# Editing a nanobody against a phage LT_GEWL domain protein

The target is an LT_GEWL domain containing protein from an uncultured Caudovirales phage.

Target sequence: MRKTSTVLMGLVALFSLTSTLYAQDIPELVTKKATEYKIPVAFAQALIMTESNYKPHARGARGEYGLGQINCNTAKKIGFKQSCDRLLDPETNLEYSFKYLRMALDKSNNDLCGAATLYSTSVDRTPGKSSYCRLVLKRMI

Starting nanobody, numbered sequentially along the chain: QVQLVESGGALVQPGGSLRLSCAASGFTLSTSYVRWYRQAPGKEREWVAGMFGGGGITSYEDSVKGRFTISRDDARNTVYLQMNSLKPEDTAVYYCNVLRGTSYWGQGTQVTVSS

Folding the sequences together gives this model.
Amino acid sequence: MRKTSTVLMGLVALFSLTSTLYAQDIPELVTKKATEYKIPVAFAQALIMTESNYKPHARGARGEYGLGQINCNTAKKIGFKQSCDRLLDPETNLEYSFKYLRMALDKSNNDLCGAATLYSTSVDRTPGKSSYCRLVLKRMI
Amino acid sequence: QVQLVESGGALVQPGGSLRLSCAASGFTLSTSYVRWYRQAPGKEREWVAGMFGGGGITSYEDSVKGRFTISRDDARNTVYLQMNSLKPEDTAVYYCNVLRGTSYWGQGTQVTVSS
Repeated sequence: MRKTSTVLMGLVALFSLTSTLYAQDIPELVTKKATEYKIPVAFAQALIMTESNYKPHARGARGEYGLGQINCNTAKKIGFKQSCDRLLDPETNLEYSFKYLRMALDKSNNDLCGAATLYSTSVDRTPGKSSYCRLVLKRMI
Repeated sequence: QVQLVESGGALVQPGGSLRLSCAASGFTLSTSYVRWYRQAPGKEREWVAGMFGGGGITSYEDSVKGRFTISRDDARNTVYLQMNSLKPEDTAVYYCNVLRGTSYWGQGTQVTVSS
């Protein structure tokens, strides 16, 4: 007579190895980082779509990098210490892009159009309307 | 155990100046987004100024721009709010804030501008 219990233990071990694989896709990272910076998730998603269409390796002509198209000099001024190419990493990009967007939201008293306009120009300006904010807000579902 | 402790609030006359301090412990300010908020009686808490570490971008609410200056001393792990040309409408409890995954608040310091 045979012991069939040994075969079942092998299958249980395989399921334990797979439980960690789905933590870090780009849409999930956008939601996670937006939440950390208290940015409305729909607005964050719309801004990332507008800036890079969710392409993590996007490069801008004026020194913009990655998902949020943050300028490398701007990232350095807000604490980024690595080479600019590291801003092509999705989590790194969202960290610094959403830090900057949070200040834009603070300056605009959480007005989304004002914040988008400041993000595209500078957080030391007065919030206002722009063609850029209209593009971002159109992408909010 | 992140802690923020504000100090420097006082009663001053219109046109006067104050410097508020926010001493941080349990983390390093130089990599953080640090904010000042204020809350007047019966009002919602409002953002006043923000500063990033690393040499750092600053931004101000429009009614305080040109009068208030946020700064920091990394060696003392302290951020400051220099308030000049104070007006009665600046009367509030002033709070220091750091956003690091969650929001950390100090207990506040009272500023009263009254003739």

All complexes here are computed models, so every binding outcome is a prediction rather than a measurement.

1. Gly55Asp/Gly101Arg makes the modelled interaction much weaker than in the starting design, our first baseline. Binder Gly55 in CDR2 only grazes target Lys77, and Gly101 in CDR3 only grazes target Glu36. The new charges look complementary, yet the variant has no reliable pose. One or both sites may need glycine's small size or backbone freedom.

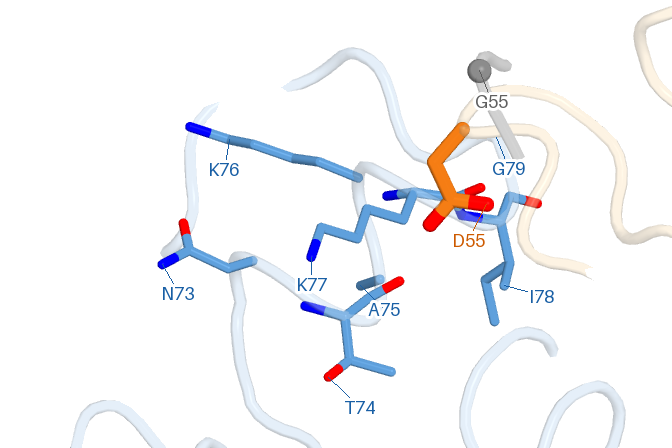
Gly55Asp on the baseline pose near target Lys76, Lys77 and Ile78, with the old side chain gray, the new one orange and target residues blue. The close-ups each come from a single predicted structure, whose polar contacts are dashed; some don't hold up in repeat predictions, and the text doesn't count them.

2. With Arg35His/Gly101Leu, the modelled interaction weakens sharply, and no convincing complex forms. Binder Arg35 in CDR1 makes a salt bridge to target Asp106, despite lying near the like-charged Arg102. Shorter, mostly neutral histidine is unlikely to keep that bridge, though the leucine near target Glu36 may also be responsible.

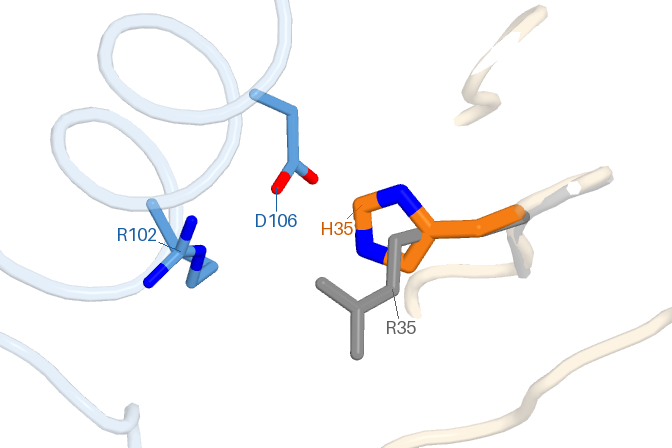
Arg35His on the baseline pose, with target Arg102 and Asp106.

3. Tyr33Thr/Gly53Glu gives a far weaker modelled interaction. Binder Tyr33 in CDR1 lies against target Arg102, Met103 and Asp106, hydrogen bonding to the last, while Gly53 in CDR2 skims target Lys77 to Gly79. The variant finds no dependable pose. Threonine probably cannot replace the ring's reach, and glutamate may crowd the target.

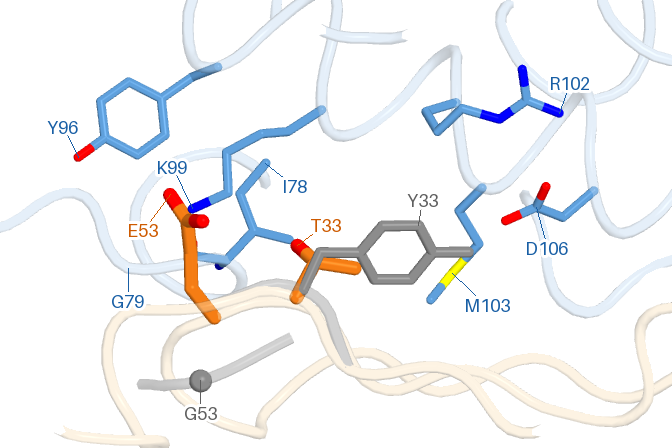
Tyr33Thr/Gly53Glu on the baseline pose, with target Ile78, Gly79, Arg102, Met103 and Asp106.

4. For Gly50Asp/Gly101His, the modelled interaction is much weaker, with no trustworthy pose. Binder Gly50 in CDR2 just reaches target Met103, so aspartate could put a charge against a nonpolar side chain. Gly101, near target Glu36, has only been replaced alongside other edits, so its share remains unclear.

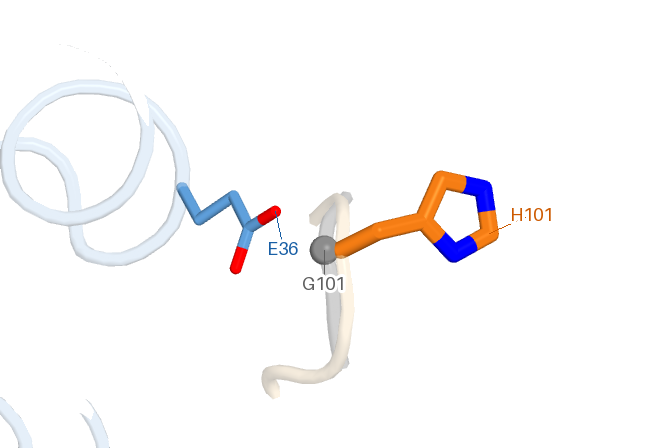
Gly101His on the baseline pose, beside target Glu36.

5. Thr31Ile/Ser59Asn greatly weakens the modelled interaction and leaves the pose uncertain. Binder Thr31 in CDR1 hydrogen bonds to target Lys99 through its backbone, which isoleucine could in principle also do. Ser59 in CDR2 fits against target Met103 and Val123 and hydrogen bonds to the Val123 backbone. Asparagine may be too large there, but the edits cannot be separated.

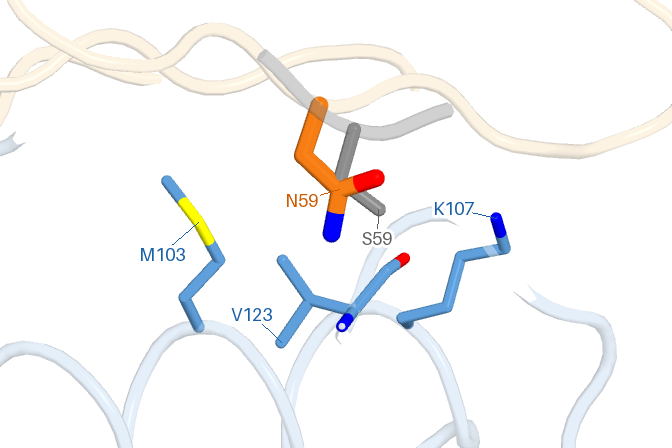
Ser59Asn, with target Met103, Lys107 and Val123.

6. Ile57Leu/Arg100Lys makes the modelled interaction much stronger, and this variant becomes the baseline. Like isoleucine before it, binder Leu57 in CDR2 nestles against target Lys77, Ile78, Tyr100 and Met103, with a backbone-to-backbone hydrogen bond to Lys77. Binder position 100 in CDR3 has no lasting target contact either way. Leucine's branching may suit this largely hydrophobic patch better, but the unchanged contacts neither explain the gain nor assign it to one edit.

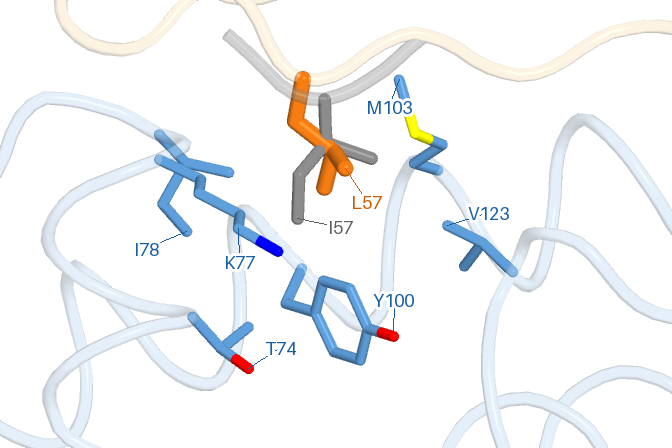
Ile57Leu, with target Lys77, Ile78, Tyr100 and Met103.

7. The modelled interaction becomes far weaker with Phe52Ile/Ser103Asp, and no reliable pose emerges. Binder Phe52 in CDR2 covers target Ile78, Lys99 and Met103, whereas Ser103 in CDR3 has no steady partner. Isoleucine stays hydrophobic but lacks the ring's broad face, making it the likelier cause.

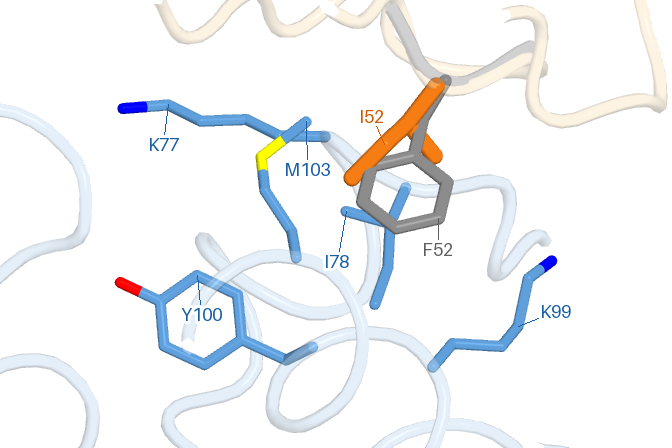
Phe52Ile on the baseline pose, with target Ile78, Lys99 and Met103.

8. Gly53Leu/Gly55Ala leaves the modelled interaction much weaker, without a credible pose. In this baseline, binder Gly53 brushes target Lys77 to Gly79, and Gly55 shares a backbone hydrogen bond with target Lys76. Added side chains may obstruct this close approach or disfavor the shape of the CDR2 turn.

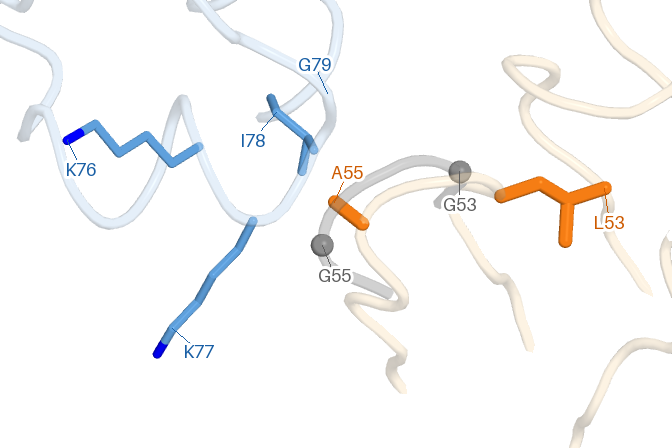
Gly53Leu/Gly55Ala, with target Lys76, Lys77, Ile78 and Gly79.

9. Gly54Asp/Gly55Ser also weakens the modelled interaction greatly. Binder Gly54 lightly touches target Gly79, and Asp54 makes only glancing contact with target Ile78, Gly79, Lys81 and Lys99. Ser55 rests against target Lys77 and Ile78 and hydrogen bonds to the Lys77 backbone. However, position 55 loses its bond to target Lys76, and binder Gly56 and Leu57 lose their backbone bonds to Lys77. The new contacts apparently do not make up for the lost backbone pairing.

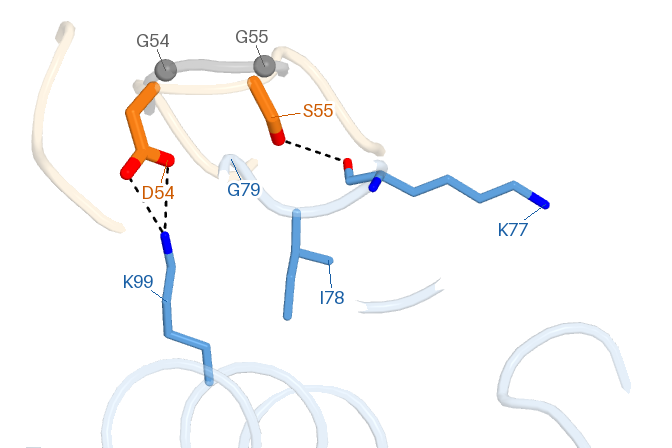
Gly54Asp/Gly55Ser, with the baseline binder laid onto the new pose beside target Lys77, Ile78, Gly79 and Lys99.

10. Ser32Glu strengthens the modelled interaction and joins the baseline. This CDR1 position has no steady target contact before or after, so contacts do not explain the result. A longer-range attraction to the target's lysines and arginines is one possibility, as is an effect on loop shape.

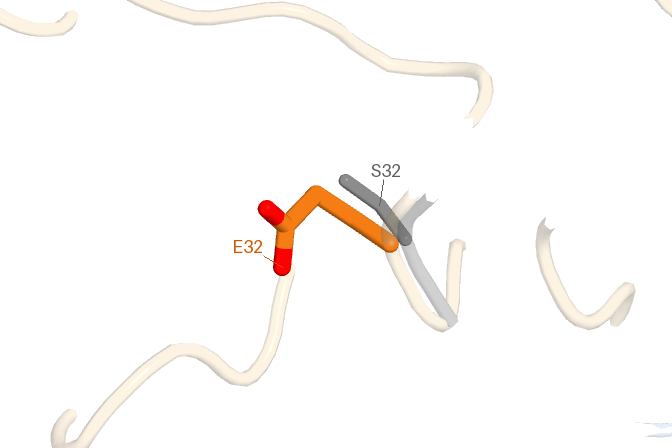
Ser32Glu, with no target residue close enough to be drawn.

11. With Ser59Asp alone, the modelled interaction is far weaker and the pose becomes unreliable. Binder Ser59 sits against target Met103 and Val123, hydrogen bonding to the latter's backbone. Aspartate cannot ordinarily donate a side-chain hydrogen bond and brings charge to a nonpolar spot. Taken with the asparagine variant, this suggests that serine's compact hydroxyl fits particularly well.

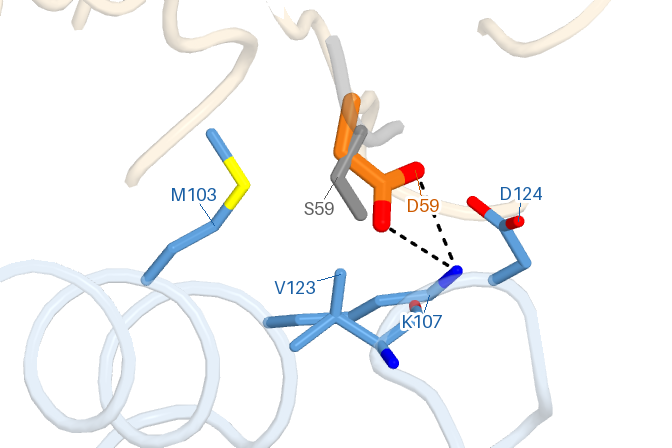
Ser59Asp, with target Met103, Lys107, Val123 and Asp124.

12. Leu57Val/Leu99Asp produces a much weaker modelled interaction, with no settled pose. Valine shortens the binder side chain that meets target Lys77, Ile78 and Tyr100. In CDR3, aspartate replaces a leucine lying against target Tyr37, Lys38 and Arg102. Both edits remove hydrophobic surface, and either could account for the loss.

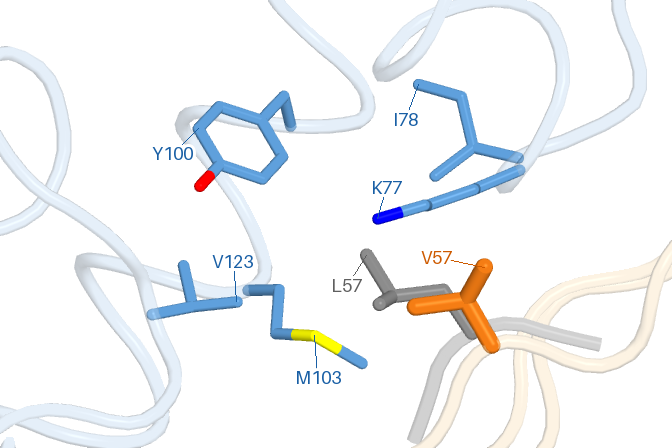
Leu57Val on the baseline pose, with target Lys77, Ile78, Tyr100 and Met103.

13. The modelled interaction gets stronger with Gly54Leu/Ser103Asp, and both edits enter the baseline. Binder Gly54 only skims target Gly79 and Lys81, whereas Leu54 presses against Gly79 and forms a backbone-to-backbone hydrogen bond with it. Binder position 103 goes from faint contact with target Lys38 to a salt bridge. Either or both may supply the gain. Since Asp103 is accommodated here, Phe52Ile looks more clearly responsible for the loss in variant 7.

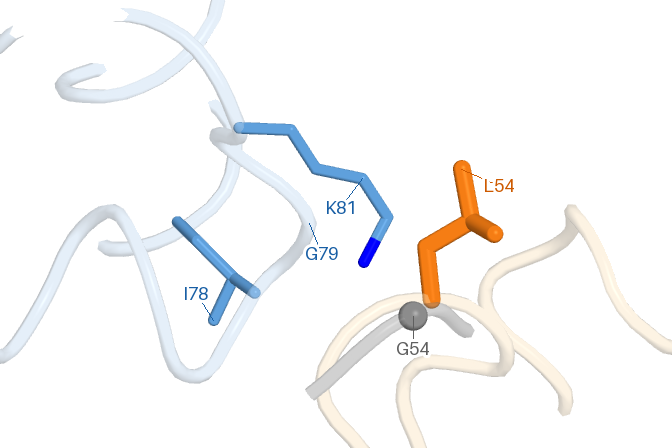
Gly54Leu, with target Ile78, Gly79 and Lys81.

14. Leu57Asp/Ser59Val makes the modelled interaction far weaker. Binder position 57 leaves the patch around target Ile78 and loses its backbone bond to Lys77. Asp57 instead hydrogen bonds to target Tyr37, close to the like-charged Glu95. Val59 meets target Lys99 and Met103 but lacks serine's bond to Val123. Binder Arg35, Leu54 and Tyr60 also lose contacts with target Asp106, Gly79 and Lys107, respectively, suggesting that the whole nanobody shifts.

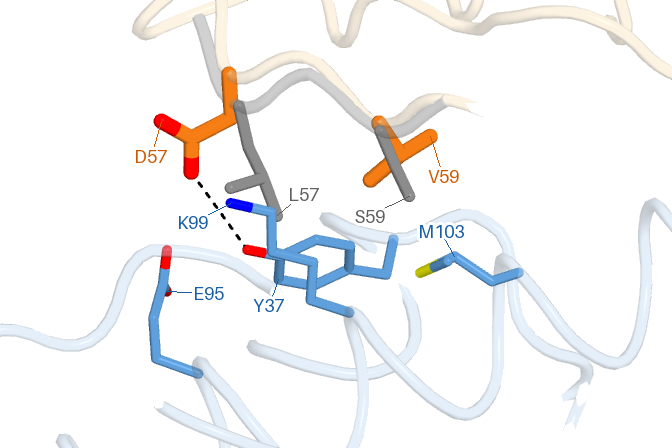
Leu57Asp/Ser59Val, with the baseline binder laid onto the new pose beside target Tyr37, Glu95, Lys99 and Met103.

15. Tyr33Lys/Asp103Phe sharply weakens the modelled interaction and yields no dependable pose. Binder Tyr33 spans target Arg102, Met103 and Asp106. Lysine might pair with Asp106, but it lacks the ring and brings positive charge near Arg102. Phenylalanine, meanwhile, cannot keep the binder's salt bridge to target Lys38. Both changes plausibly contribute.

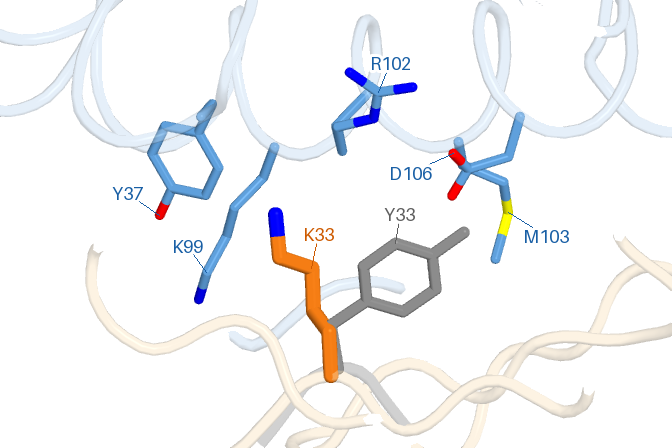
Tyr33Lys on the baseline pose, with target Tyr37, Lys99, Arg102, Met103 and Asp106.

The best design overall is variant 13, carrying Ser32Glu/Gly54Leu/Ile57Leu/Arg100Lys/Ser103Asp. Its modelled interaction is much stronger than the starting design's, and its interface is predicted with confidence.

Final sequence: QVQLVESGGALVQPGGSLRLSCAASGFTLSTEYVRWYRQAPGKEREWVAGMFGLGGLTSYEDSVKGRFTISRDDARNTVYLQMNSLKPEDTAVYYCNVLKGTDYWGQGTQVTVSS

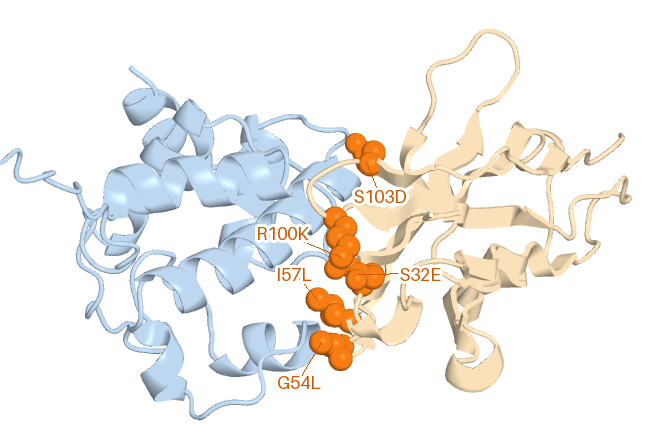
The whole final complex, with the target pale blue, the binder pale orange and side chains that differ from the start as orange spheres.

Against this target, the predictions favor hydrophobic cover for the patch formed by target Ile78, Tyr100 and Met103, supplied by an aromatic ring at binder position 52 and leucine at 57. Beside it, binder residues 54, 56 and 57 pair their backbones with target Gly79 and Lys77. Leucine is accommodated at 54, while glycine remains the safer choice at 53 and 55.

Target Asp106 is served by binder Tyr33 and Arg35, and target Val123 by the small hydroxyl side chain of Ser59. Framework Trp47, Tyr60 and Asp62, none of them varied, engage target Lys107. In CDR3, the favored arrangement has Leu99 against target Tyr37 and an acidic residue at 103 for target Lys38. Glu32 helps the prediction without a steady contact.

The predictions argue most directly against aspartate at binder position 59. On the less certain evidence of paired edits, they also disfavor losing the rings at 33 and 52, shortening or charging the leucines at 57 and 99, and replacing the glycines at 50, 53, 55 and 101, even where an opposite charge lies nearby on the target.